# Antibody substitutions against a dinitrogenase iron-molybdenum cofactor biosynthesis domain-containing protein

The target is a bacterial dinitrogenase iron-molybdenum cofactor biosynthesis domain-containing protein: MKIAIESNDGVTIKSPFVRTTGYLVYDVEQSGITGTEFRKTESKQKTVGPVTKLPVMVNDCKTVISRGMNRGNLQSLKEKGIDVFITFKLSARDAVKFYLKENLINSKTLY

The starting antibody Fv, with its heavy (H:) and light (L:) chains each numbered sequentially, is: VH: QVQLVESGGGVVQPGRSLRLSCAASGFTFSSYDMHWVRQAPGKGLEWVAVISASGRETYSVDSVKGRFTISRDNSKNTLFLQMNSLRAEDTAVYYCAKNNSDYVGFFAMDVWGQGTTVTVSS VL: QSVLTQPPSVSAAPGQKVTISCSGSSSKVPIDGLSWYQQLPGTAPKLLIYDATKRASGIPDRFSGSKSGTSTTLGITGLQTGDEADYYCGTRLLDSPGYVFGGGTKLTVL

None of these binders has been made or assayed, so every structure and binding effect is a prediction.

## 1. Position L:30

Substituting P to G at position L:30 should make binding tighter. In CDR-L1, the proline rests against target F17 (target residues carry no prefix), whereas glycine only grazes it. Meanwhile, the L:L94 backbone gains a hydrogen bond to R67, perhaps because a more flexible CDR-L1 lets neighbouring CDR-L3 settle. This mutant becomes the incumbent, the design on which further substitutions are made.

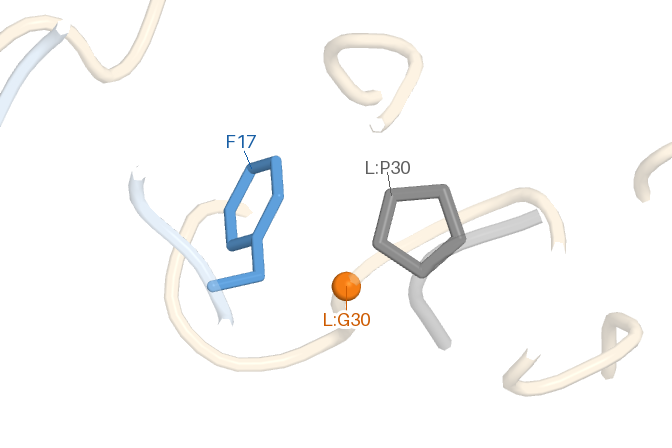
P to G at L:30 beside F17, with the old side chain gray, the new one orange and target residues blue. Only one of the repeated predictions is pictured each time, with dashes for its possible hydrogen bonds; the text goes by what most predictions agree on, which may be fewer bonds.

## 2. Positions L:32 and L:94

With D to N at position L:32 and L to S at position L:94, the modelled binder looks neither better nor worse than the incumbent, which stays. L:N32 just brushes F17. L:S94 gives up leucine's contact with that ring but keeps the R67 hydrogen bond, which runs through its backbone.

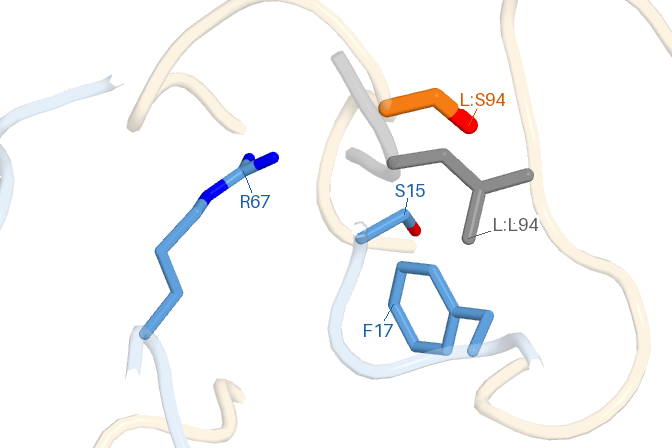
L to S at L:94, with S15, F17 and R67.

## 3. Position H:57

For E to R at position H:57, the interface is predicted to bind far worse. This CDR-H2 glutamate hydrogen-bonds to T87 and the backbone of F88 and K89, while lying against T87, F88 and F98. Arginine is longer and donates hydrogen bonds where glutamate accepts them, so it probably cannot fill that role. It only skims F85, E102 and T109, the pose shifts, and H:V50, H:S52 and H:F107 come away from F88. The incumbent stays.

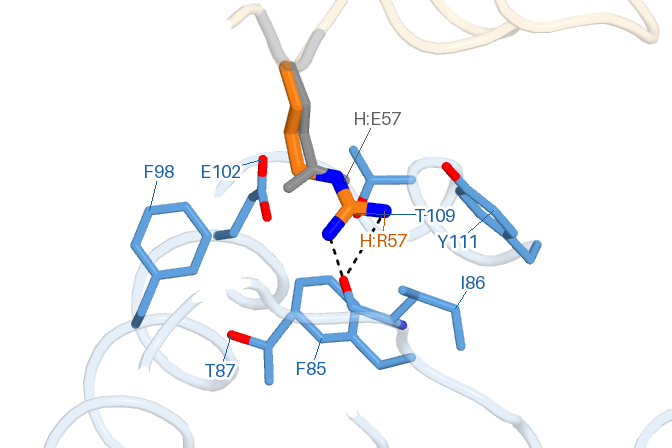
E to R at H:57, with the old binder overlaid on the new pose near F85, T87, F98, E102 and T109.

## 4. Position H:57

Once E to T at position H:57 is in the sequence, computed affinity is far lower. Threonine still touches F88 but makes none of glutamate's hydrogen bonds. The pose shifts and H:S52 loses F88. Since a short neutral residue also fails, the site seems to need glutamate's reach and accepting oxygens. H:E57 is retained.

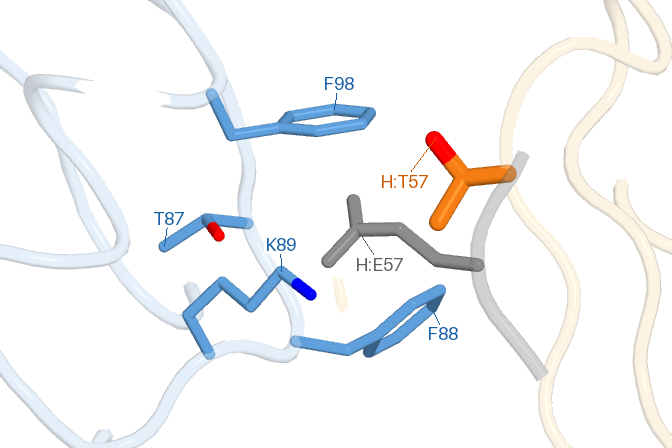
E to T at H:57, with T87, F88, K89 and F98.

## 5. Positions H:54 and H:103

The binder bearing S to G at position H:54 and Y to W at position H:103 is predicted to perform like the incumbent. H:54 has no lasting target contact either way. In CDR-H3, tryptophan trades tyrosine's contact with L74 for M69, N70 and R71, while H:F107 loses F88. These changes may offset each other, and neither substitution is kept.

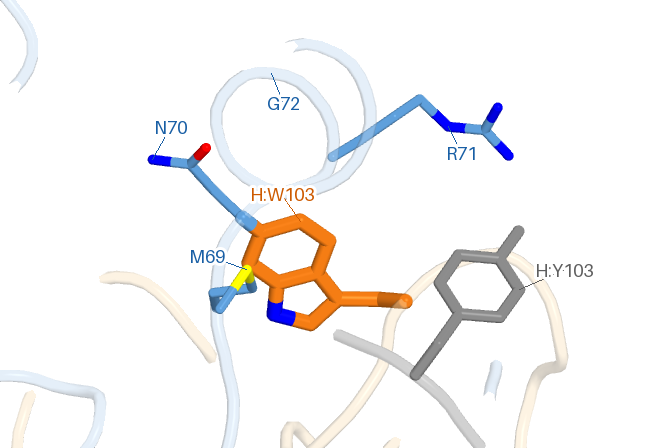
Y to W at H:103, with the old binder overlaid on the new pose near M69, N70 and R71.

## 6. Positions H:106 and L:92

Adding F to P at position H:106 and R to L at position L:92 should tighten binding. Before, H:F106 covers P16 and F17, while L:R92 touches F17 and hydrogen-bonds to the R67 backbone, bringing like charges together. Afterwards, L:L92 covers P16 and F17, and H:P106 meets F88. The pose shifts, and the backbones of H:S31 and H:Y103 gain hydrogen bonds to R71, although H:F107 leaves F88 and L:L94 leaves F17.

Relieving charge repulsion while keeping the nonpolar patch covered is a plausible explanation, but neither substitution can be credited alone. This mutant becomes the incumbent.

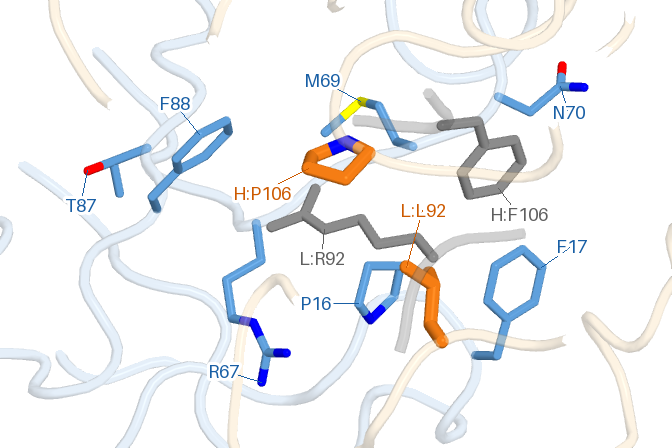
R to L at L:92 and F to P at H:106, with P16, F17, R67 and F88.

## 7. Positions H:33 and L:93

The mutant with D to K at position H:33 and L to Y at position L:93 looks worse than the incumbent in prediction and is set aside. Lysine in CDR-H1 leans more fully on F88 than aspartate does, and L:93 stays at the fringe of R67. However, H:S31, H:S101 and H:D102 lose their backbone hydrogen bonds to R71, a loss that probably outweighs the added packing.

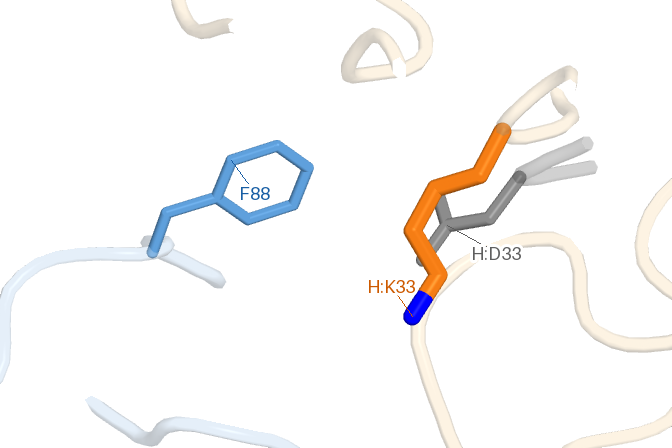
D to K at H:33 beside F88.

## 8. Positions H:52 and L:96

With S to W at position H:52 and S to W at position L:96, the modelled interface binds far worse. H:W52 reaches I86 as well as F88, but H:E57 loses both its packing and its hydrogen bond with F88, suggesting that the bulky ring crowds it out. L:W96 loses serine's backbone bond to R67 and finds no stable replacement. Either change could be responsible, and both are dropped.

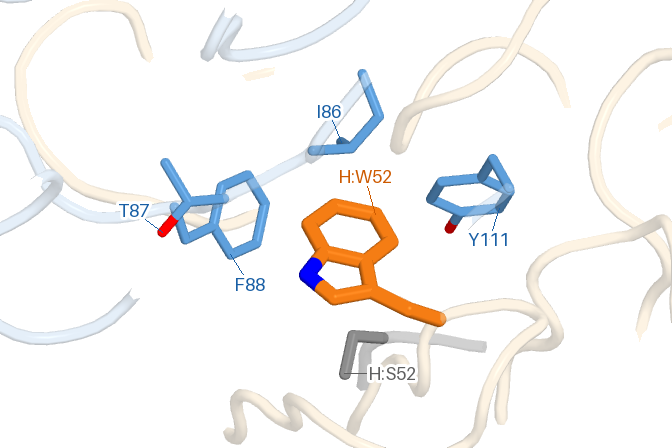
S to W at H:52, with I86, T87, F88 and Y111.

## 9. Positions H:103 and L:33

After Y to W at position H:103 and G to S at position L:33, affinity is expected to be unchanged. Tryptophan keeps M69 and N70 and spreads onto F17 and G68, but the backbone bond from H:103 to R71 disappears. L:S33 sits more snugly against F17 than glycine does. The broader contact brings no evident benefit, so the incumbent stays.

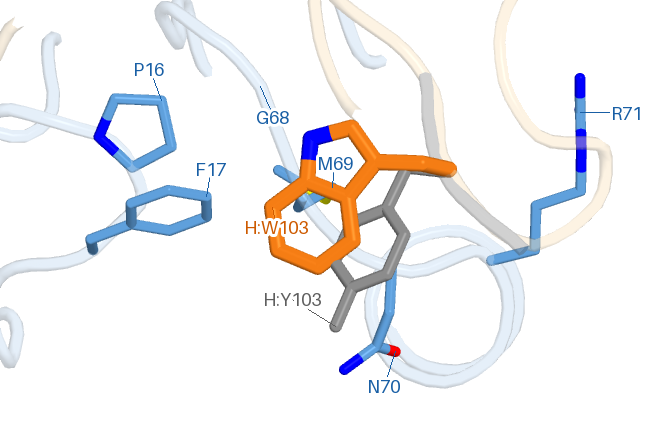
Y to W at H:103, with F17, G68, M69, N70 and R71.

## 10. Positions H:32 and H:104

The binder bearing Y to G at position H:32 and V to I at position H:104 is computed to match the incumbent. H:Y32 only grazes R71, so there is little contact to lose. Isoleucine, branched and nonpolar like valine, preserves the backbone pairing with M69 and the fit against M69, R71, L74 and I86. H:Y103 loses its R71 bond, and neither substitution is carried forward.

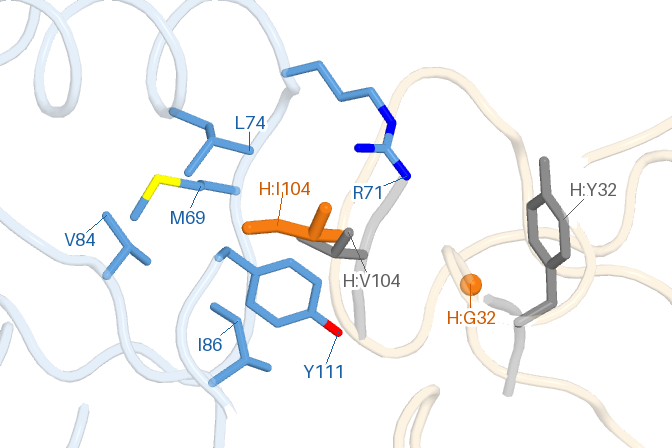
V to I at H:104 and Y to G at H:32, with M69, R71, L74 and I86.

## 11. Positions H:58 and H:103

Introducing T to L at position H:58 and Y to V at position H:103 should weaken binding. H:58 remains marginal to F88. Valine scarcely reaches M69 and N70, where tyrosine lies closely, and the backbone bond to R71 goes. Neighbouring H:V104 also loses its packing against M69. The contacts point to the missing ring, though the pair does not isolate it. The incumbent stays.

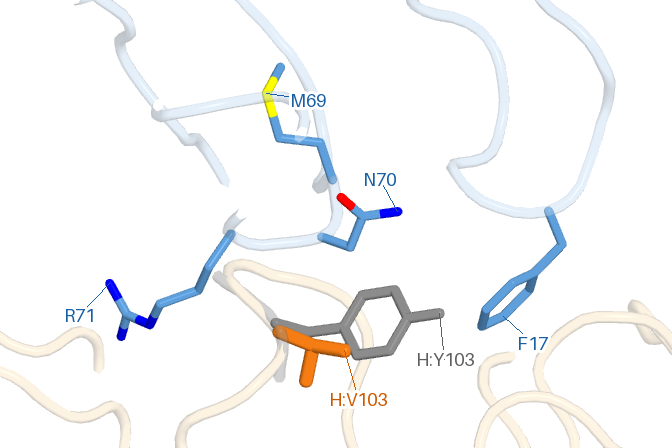
Y to V at H:103, with F17, M69, N70 and R71.

## 12. Positions H:103 and L:32

With Y to W at position H:103 and D to E at position L:32, predicted binding looks level with the incumbent's. Tryptophan again gains F17 and G68 while giving up its R71 bond, and H:S31 loses its own bond to R71. The longer acid at L:32 still only brushes F17. Neither substitution is kept.

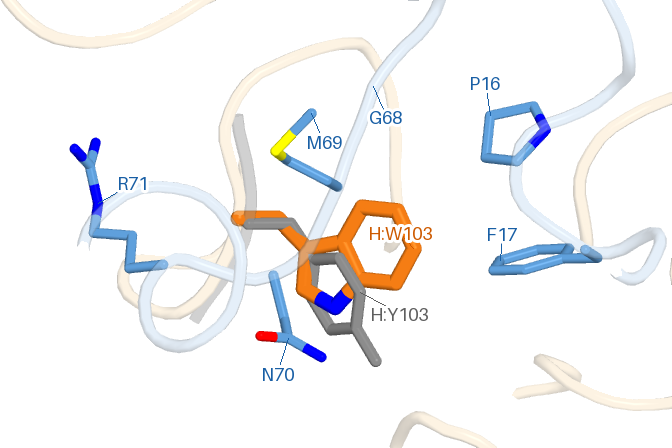
Y to W at H:103, near P16, F17 and the stretch from G68 to R71.

## 13. Positions H:107 and L:30

For F to S at position H:107 with G to P at position L:30, the interface is predicted to bind better. Serine maintains contact with F17 despite its small size, and the restored proline rests on that ring again. The L:L93 backbone gains a hydrogen bond to R67, and L:P97 reaches L90.

Removing bulk may let CDR-L3 settle closer, though the substitutions cannot be separated. Glycine is favored at L:30 in mutant 1, so the value of proline may depend on its neighbours. This mutant becomes the incumbent.

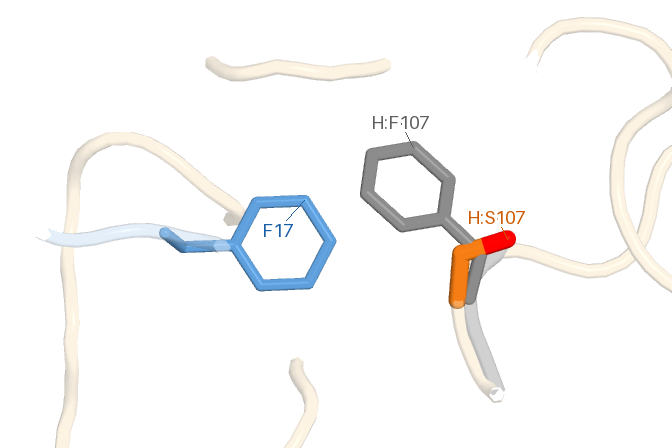
F to S at H:107 beside F17.

## 14. Positions H:101 and L:30

Once S to W at position H:101 and P to S at position L:30 are in place, predicted affinity is about the same. H:101 holds R71 through its backbone, which may explain why a much larger side chain is tolerated. L:S30 stays against F17 and adds a hydrogen bond to its backbone, while H:V104 loses R71 and L:P97 loses L90. The incumbent stays.

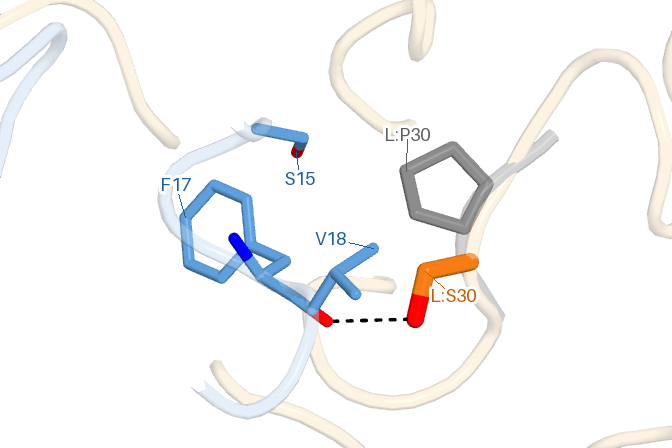
P to S at L:30, with S15, F17 and V18.

## 15. Positions H:57 and L:30

The binder bearing E to N at position H:57 and P to D at position L:30 is expected to fall far short of the incumbent. Asparagine touches F88 and bonds to the I86 backbone, but loses F98 and the hydrogen bonds to T87 and F88. L:D30 keeps F17 and gains a bond to S15. Given mutants 3 and 4, losing glutamate is the likelier cause. Both substitutions are dropped.

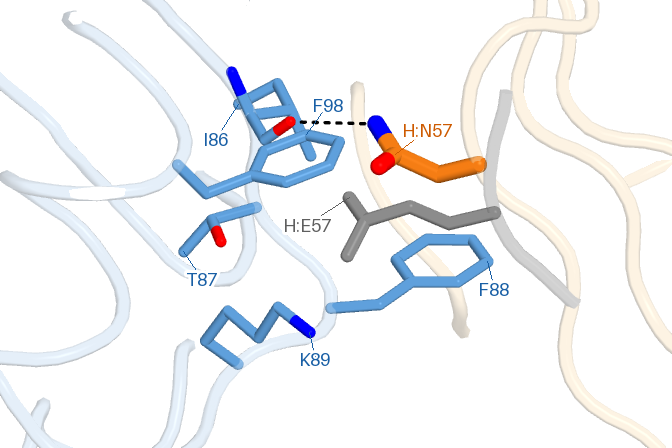
E to N at H:57, with I86, T87, F88 and F98.

## 16. Positions H:103 and L:94

Adding Y to F at position H:103 and L to S at position L:94 should make little difference to binding. Phenylalanine keeps F17, M69 and N70 and adds P16 and G68, suggesting that the ring matters more than tyrosine's hydroxyl. H:103 and H:S31 lose their R71 bonds, while L:S94 preserves the backbone bond to R67. The incumbent stays.

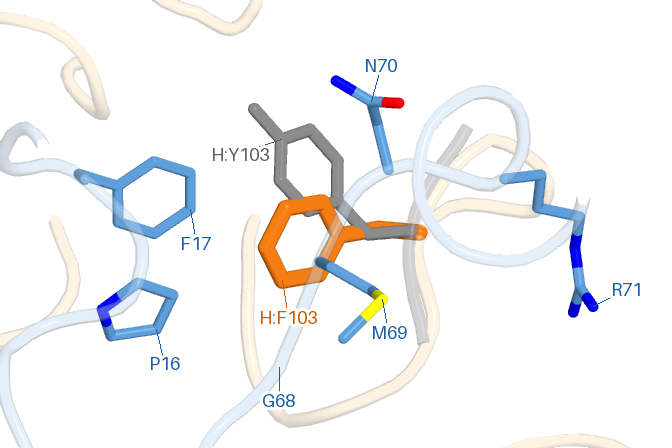
Y to F at H:103, with P16, F17, G68, M69, N70 and R71.

## The final design and what the target favors

Mutant 13 is the best overall, with a confidently modelled interface and far better predicted binding than the start. It carries F to P at position H:106, F to S at position H:107 and R to L at position L:92, with L:30 back to proline.

Its sequence is: VH: QVQLVESGGGVVQPGRSLRLSCAASGFTFSSYDMHWVRQAPGKGLEWVAVISASGRETYSVDSVKGRFTISRDNSKNTLFLQMNSLRAEDTAVYYCAKNNSDYVGPSAMDVWGQGTTVTVSS VL: QSVLTQPPSVSAAPGQKVTISCSGSSSKVPIDGLSWYQQLPGTAPKLLIYDATKRASGIPDRFSGSKSGTSTTLGITGLQTGDEADYYCGTLLLDSPGYVFGGGTKLTVL

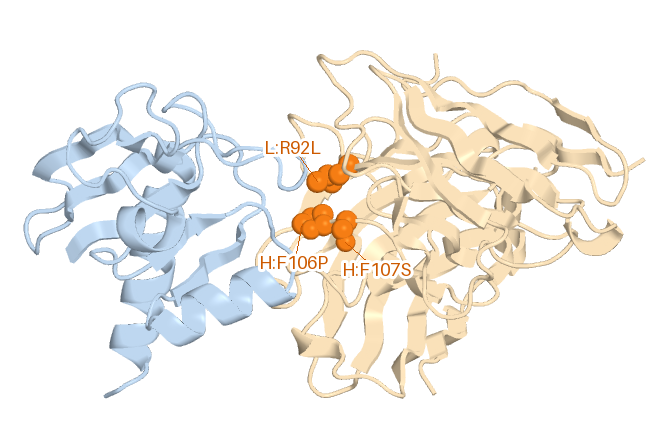
The final complex, with the target pale blue, the binder pale orange and side chains that differ from the start as orange spheres.

The predictions most clearly favor glutamate at H:57, hydrogen-bonding to T87 and the F88 backbone. Nearby, compact H:V50, H:S52, H:P106 and L:P97 surround F88, and H:R56 forms a salt bridge with E102 that no mutant probes. Along M69 to R71, they favor an aromatic ring at H:103 and accept valine or isoleucine at H:104. Around P16 and F17, they favor nonpolar leucine at L:92 in combination with smaller residues at H:106 and H:107.

R67 and R71 are held by hydrogen bonds from the binder's backbone, so loop placement appears to matter more than side-chain identity at L:94 and H:101. The predictions argue against replacing H:E57, putting tryptophans at H:52 and L:96 together, returning a positive charge to L:92 beside R67, or gaining packing at the expense of the wider hydrogen-bond network around R71.